# Minibinder mutations at the helix-and-loop surface of YidP

The site on YidP, a bacterial HTH-type transcriptional regulator, posed a mixed chemical problem. Nonpolar side chains lay beside basic residues and exposed backbone, so a binder had to cover greasy surface without stranding polar groups away from water. All binding effects described here were estimated from modeled structures, and none was tested experimentally.

Target sequence: MIYKSIADRLRLRLNSADFAIGSPLPGEKKLAEEFGVARMTIRKAIDLLVDWGLVVRRHGSGTYVARKDVHHENQQSDRPGGSAAQAG

Starting minibinder, 83 residues: PGMTPREARRLLRDLVDELRDLATTDNDRKLDSFVADRGVYYALFDDAIPYVSPEQARRFRRKFRRAMRRALAHARRRAAARQ

Predicted complex (target, then binder):
Amino acid sequence: MIYKSIADRLRLRLNSADFAIGSPLPGEKKLAEEFGVARMTIRKAIDLLVDWGLVVRRHGSGTYVARKDVHHENQQSDRPGGSAAQAG
Amino acid sequence: PGMTPREARRLLRDLVDELRDLATTDNDRKLDSFVADRGVYYALFDDAIPYVSPEQARRFRRKFRRAMRRALAHARRRAAARQ
């Protein structure tokens, strides 16, 4: 299902520095052009992001980042203090 | 929040309008994604229909079915021409 794959891609994008909490997502038409898919596929992908709590729809205003997925490249575990392996 | 009647009508119009565009587009990537995920259109239609009047629902269902049929036929013709 293409829309689930797009939702996952958008989720990763929302974790990037390009989006802060409260930032607007591009509109459905723009995202559809960007991904090369039909607009309703994007609509459904955004519905998944809403269900996951990552974005919210504001009536007539668009879709906004509500929460970022914080489980990612946290570098704290690579500190010298925890140095055991130096292997990082 | 739940879907208001105004939001439902907008979604139903957007669904029909996009299907009509797909029936004449030369964007094969968009057509391929439409065919692969066409079930999304039925799901979104079913989500919106309970929030409009019975008369509107009959009109939207008729338009949706016609537009879907035309979009799928167009996508099939484009795909066959590429083979």

Each step mutated the best design so far, called the baseline. Target residues are labeled as such, and all others belong to the binder.

## The central nonpolar patch and its rim

Step 1 combined L15Q in helix 1 with V40I in helix 2. Both original residues touched target M40, and V40 also met target Y3 and K44. After these mutations, the binder was predicted to hold on about as tightly as the baseline, which was retained. Both replacements kept those contacts, and I40 added target T41. L11 reached target M40 and D14 paired with target R39, without evident net benefit.

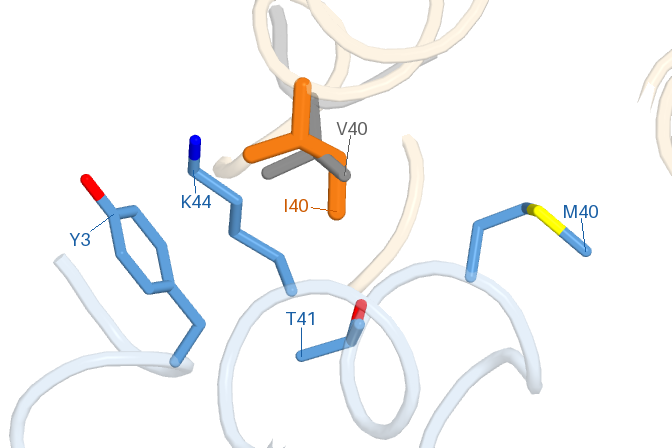
V40I beside target Y3, M40, T41 and K44, with the old side chain gray, the new one orange and target residues blue. In every panel, a dashed line is a polar contact in that particular model; the description keeps to bonds found in a majority of the models.

Step 2 introduced F34L, D37G and V40E. F34 had grazed target A38, D37 had hydrogen-bonded to the backbone of target I2 and Y3, and V40 had occupied the central patch. Modeling flagged a possible affinity loss and gave no reliable binding geometry. Glycine removed the carboxylate, and glutamate may have buried a charge against nonpolar surface.

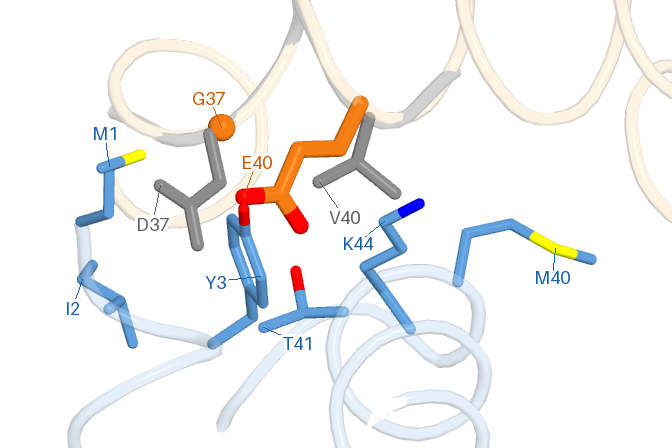
V40E and D37G overlaid on the baseline pose near target I2, Y3, M40 and K44.

Step 3 made L11H, D37Y and Y41W, at residues that had contacted target R43, the target's N-terminus and target M40, respectively. In a word, predicted binding was worse. The variant could not be placed with certainty, perhaps because the larger rings crowded the interface.

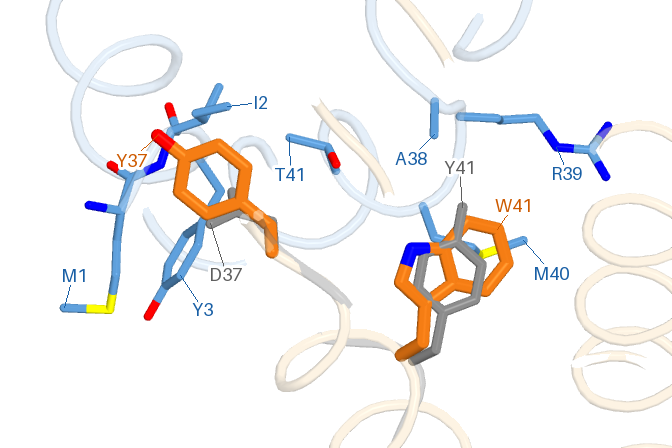
D37Y and Y41W overlaid on the baseline pose near target I2, Y3 and M40.

Step 4 tested D14F, F34V and A36G. D14 had brushed target R39 and M40, F34 target A38, and A36 target I2. Versus the baseline, the variant was expected to bind worse, and its orientation was uncertain. Such faint original contacts did not explain the loss.

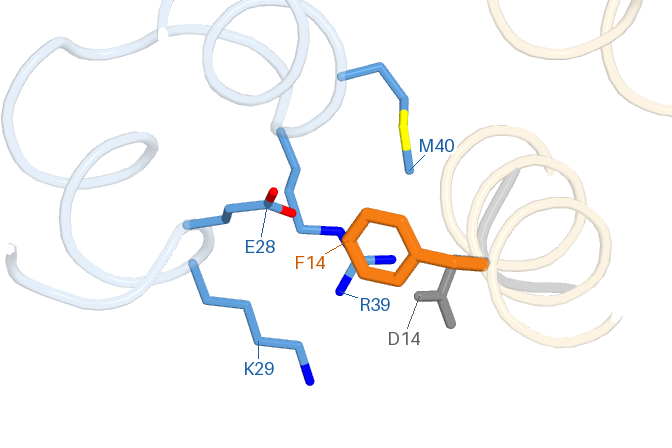
D14F overlaid on the baseline pose near target E28, K29, R39 and M40.

## Basic side chains and exposed backbone

Step 5 paired R29A with A43D. R29 had skimmed target F35 and G36, while A43 had no consistent partner. Modeled recognition of the target was better, and this variant became the baseline. A29 grazed target G36, and D43 just reached target K44. Charge attraction to that lysine may have helped, although neither mutation was tested alone.

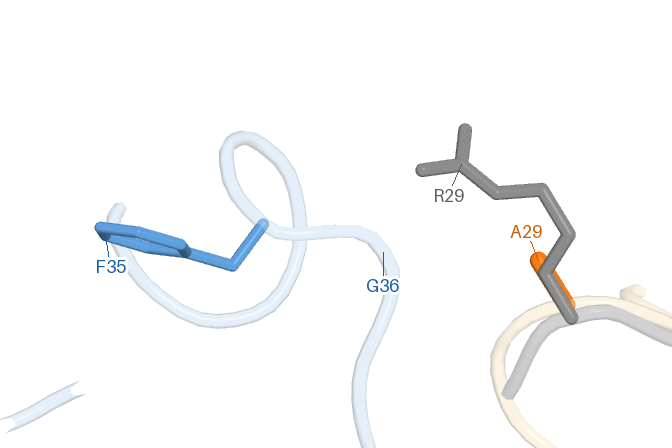
R29A beside target F35 and G36.

Step 6 combined L11R, E18Y and D37I. L11 had rested against target R43, E18 had engaged both the backbone and charge of target R39, and D37 had bonded to the target's N-terminal backbone. With these mutations, the binder was predicted to hold on far more loosely than the baseline. No dependable complex emerged, plausibly because two hydrogen-bonding carboxylates were gone and a new arginine faced a basic surface.

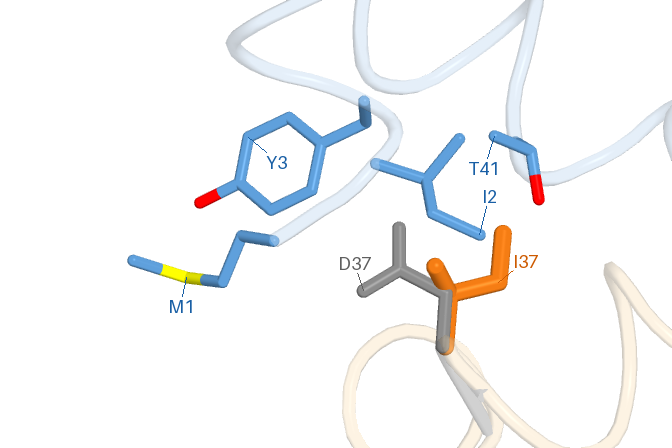
D37I overlaid on the baseline pose near target M1, I2, Y3 and T41.

Step 7 introduced L22H and D43E. L22 had lacked a stable contact, and D43 had only grazed target K44. The prediction pointed to a possible affinity gain, and both mutations entered the baseline. E43 formed a salt bridge with target K44, probably thanks to its extra methylene. H22 brushed target A38, and L44 gained contact with target R43.

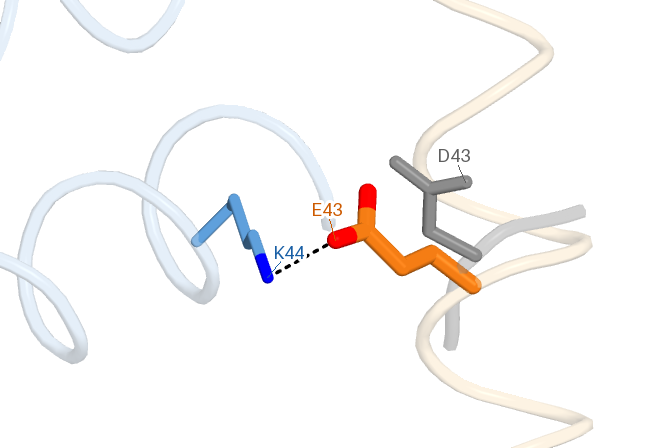
D43E beside target K44.

## Around target M40

Step 8 made A29R and Y41A. A29 had skimmed target G36, and Y41 had lain against target M40. The computed verdict on binding was far worse, with no well-defined complex. Because earlier designs had accommodated R29, loss of the aromatic ring was the likelier cause.

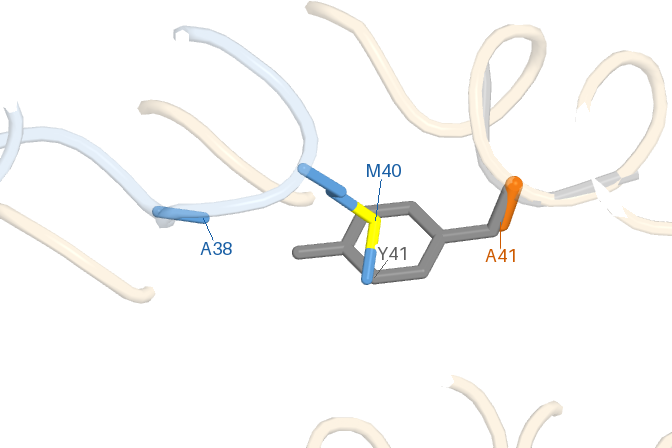
Y41A beside target A38 and M40.

Step 9 shortened two acids through E18D and E43D. E18 had hydrogen-bonded to the backbone of target R39 and M40, and E43 had paired with target K44. Relative to the baseline, predicted binding was far worse. D18 touched target M40 without those hydrogen bonds, D43 lost the salt bridge, and K30 left target A38. The shorter acids apparently lacked reach, and new contacts, including a salt bridge from D14 to target R43, did not compensate.

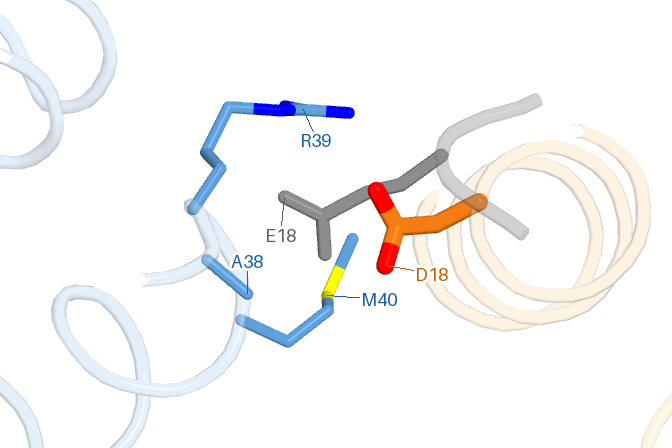
E18D beside target A38, R39 and M40.

Step 10 applied L15Y and Y41I to two residues that had pressed against target M40. Modeled recognition was far poorer, and the binder's position was unresolved. Enlarging one side chain while shrinking the other may have spoiled the fit around the methionine.

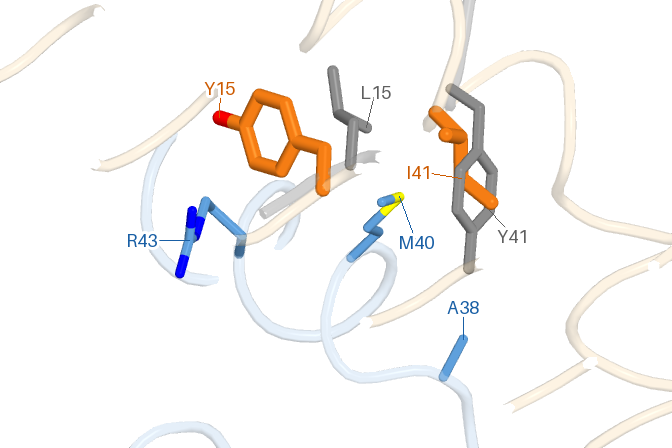
L15Y and Y41I beside target A38, M40 and R43.

Step 11 combined T4S, Y41A and K63R. Only Y41 had made a steady contact, with target M40; T4 lay in a loop and K63 in helix 3. Afterward, the binder was expected to grip far more loosely than the baseline, and no reliable arrangement appeared. As in step 8, suspicion fell on removal of the tyrosine ring.

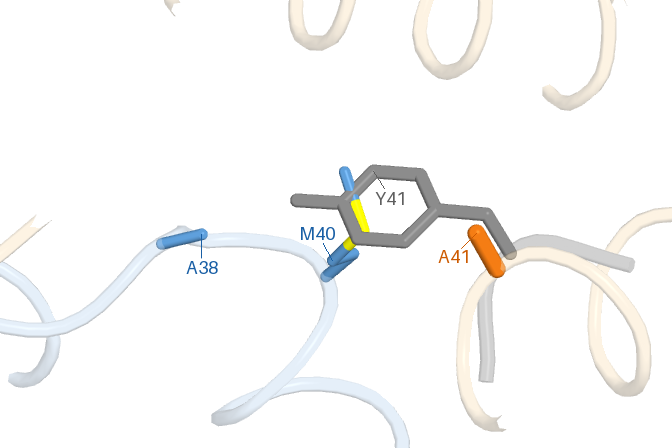
Y41A with target A38 and M40.

## The target's N-terminus and neighboring loop

Step 12 introduced D37M and L44M. D37 had bonded to the backbone of target I2 and Y3, while L44 had leaned on target M40 and R43. Modeling flagged a possible large affinity loss and left the complex undefined. Methionine probably could not replace the aspartate's hydrogen bonds, although L44M may also have contributed.

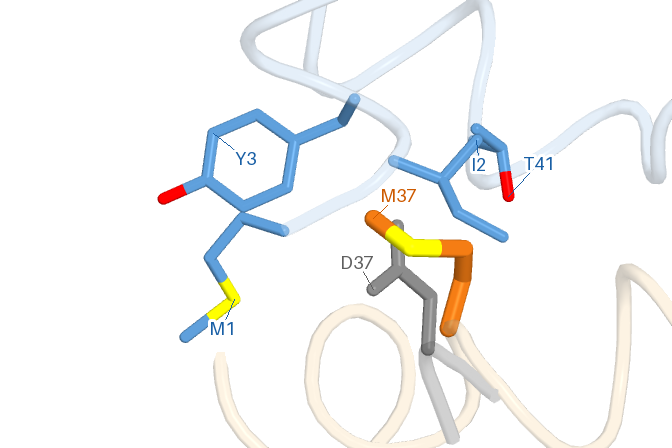
D37M overlaid on the baseline pose near target M1, I2, Y3 and T41.

Step 13 made A29R, K30M and S33D. A29 had grazed target G36, K30 had touched target A38, and S33 had met target V37 while bonding to the backbone of target A38. In a word, predicted binding was better, and all three mutations were carried forward. R29 hydrogen-bonded to the backbone of target G36, M30 covered target V37 and A38, and D33 shifted to target I2. L11 also gained target M40, and D14 target R39. Broader nonpolar coverage and the new hydrogen bond may together have outweighed the serine's lost bond.

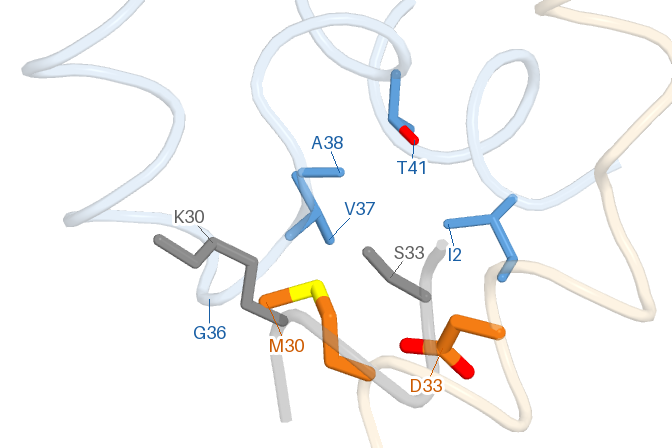
K30M and S33D beside target I2, G36, V37 and A38.

Step 14 tested L12S, E18D and D37E. L12 had no regular partner, whereas E18 and D37 had each bonded to target backbone. Against the baseline, the variant was computed to bind far worse. D18 again lacked the backbone bonds, and E37 kept the bond to target I2 but lost that to target Y3. L11 and V40 parted from target M40, and D14 stopped packing against target R39. Both acids kept their charge, suggesting that length mattered.

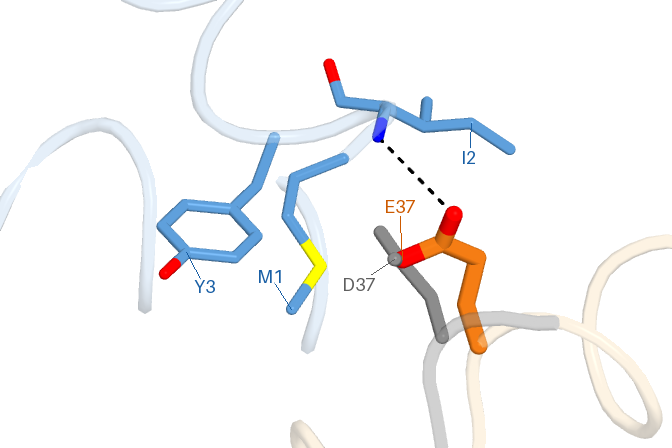
D37E beside target M1, I2 and Y3.

## Across the binder's helical face

Step 15 combined R29K, Y41M and E43A, at residues that had engaged target G36, M40 and K44, respectively. Predicted recognition was far poorer, with no trustworthy geometry. Losing both the aromatic ring and the salt bridge was a plausible cause, and lysine may have substituted poorly for arginine.

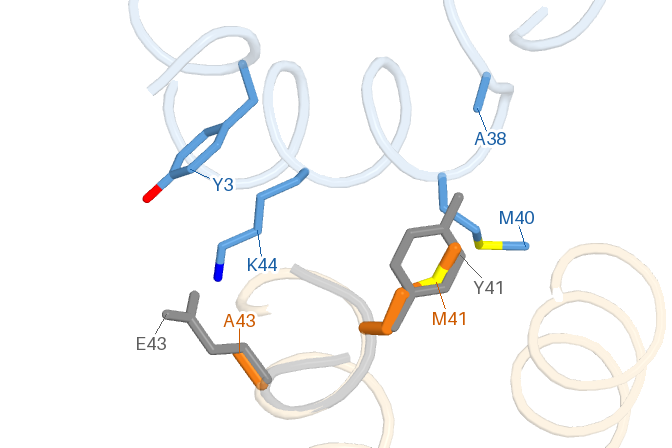
E43A and Y41M overlaid on the baseline pose near target Y3, M40 and K44.

Step 16 introduced T4V, R29Q and D33E. T4 had brushed target H59, R29 had bonded to target G36, and D33 had rested on target I2. After these mutations, the modeled hold was far looser than the baseline's. Placement was uncertain, and the contacts offered no clear explanation, since earlier baselines had managed without R29 or D33.

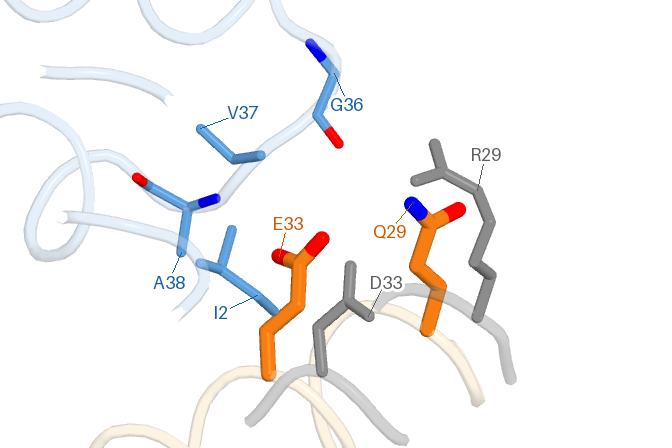
D33E and R29Q overlaid on the baseline pose near target I2, G36, V37 and A38.

Step 17 paired E18L with Y41L. Both original residues had touched target M40, and E18 had bonded to the backbone of target R39 and M40. The prediction signaled a possible large drop in affinity, without a settled orientation. Leucine offered neither a carboxylate nor a flat ring, and either absence could have mattered.

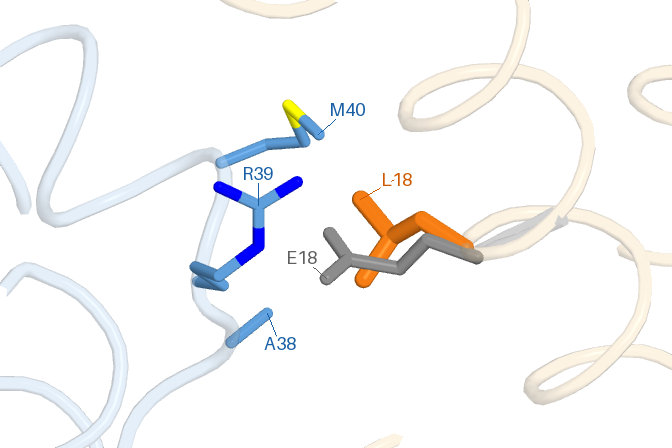
E18L overlaid on the baseline pose near target A38, R39 and M40.

Step 18 made P1S, D33I and L44M. P1 had no lasting contact, D33 had touched target I2, and L44 had met target M40 and R43. In short, expected binding was far worse, and the complex was poorly defined. Branched isoleucine may have strained helix 2, or flexible methionine may have fitted less snugly than leucine.

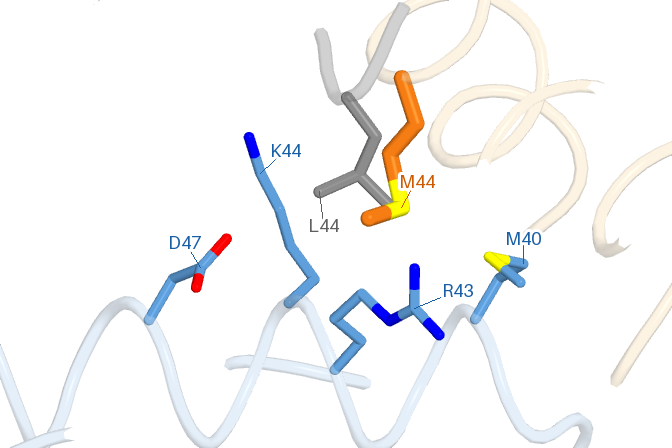
L44M beside target M40, R43, K44 and D47.

## The whole interface

The best design came from step 13 and was predicted to bind far better than the start. It carried L22H, K30M, S33D and A43E, with position 29 returned to arginine.

Final sequence: PGMTPREARRLLRDLVDELRDHATTDNDRMLDDFVADRGVYYELFDDAIPYVSPEQARRFRRKFRRAMRRALAHARRRAAARQ

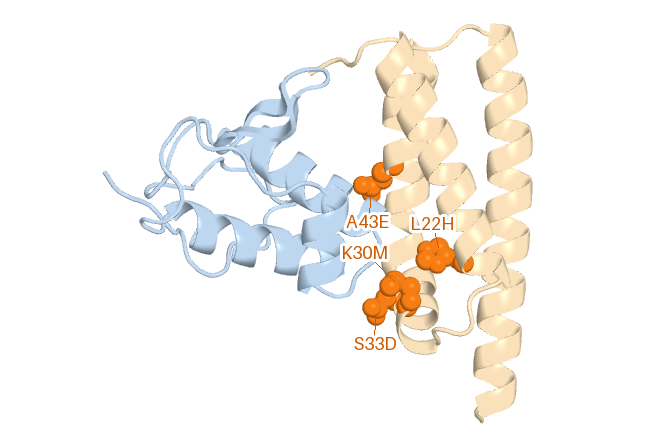
The final complex, with the target pale blue, the binder pale orange and side chains that differ from the start shown as orange spheres.

Because mutations always came in groups, preferences at single positions remained inferences. The predictions favored acids of the proper length at exposed backbone: E18 for target R39 and M40, and D37 for target I2 and Y3. They also favored enclosing target M40 with the aliphatic L11, L15, V40 and L44 and the aromatic Y41, although Q15 and I40 were tolerated together. At the edges, they favored E43 reaching target K44, and the combination of R29, M30 and D33 along the target's loop and N-terminus.

The changes to avoid, according to the predictions, were shortening E18, lengthening D37, removing either carboxylate or replacing Y41. Every variant that included one of these was expected to bind worse than its baseline.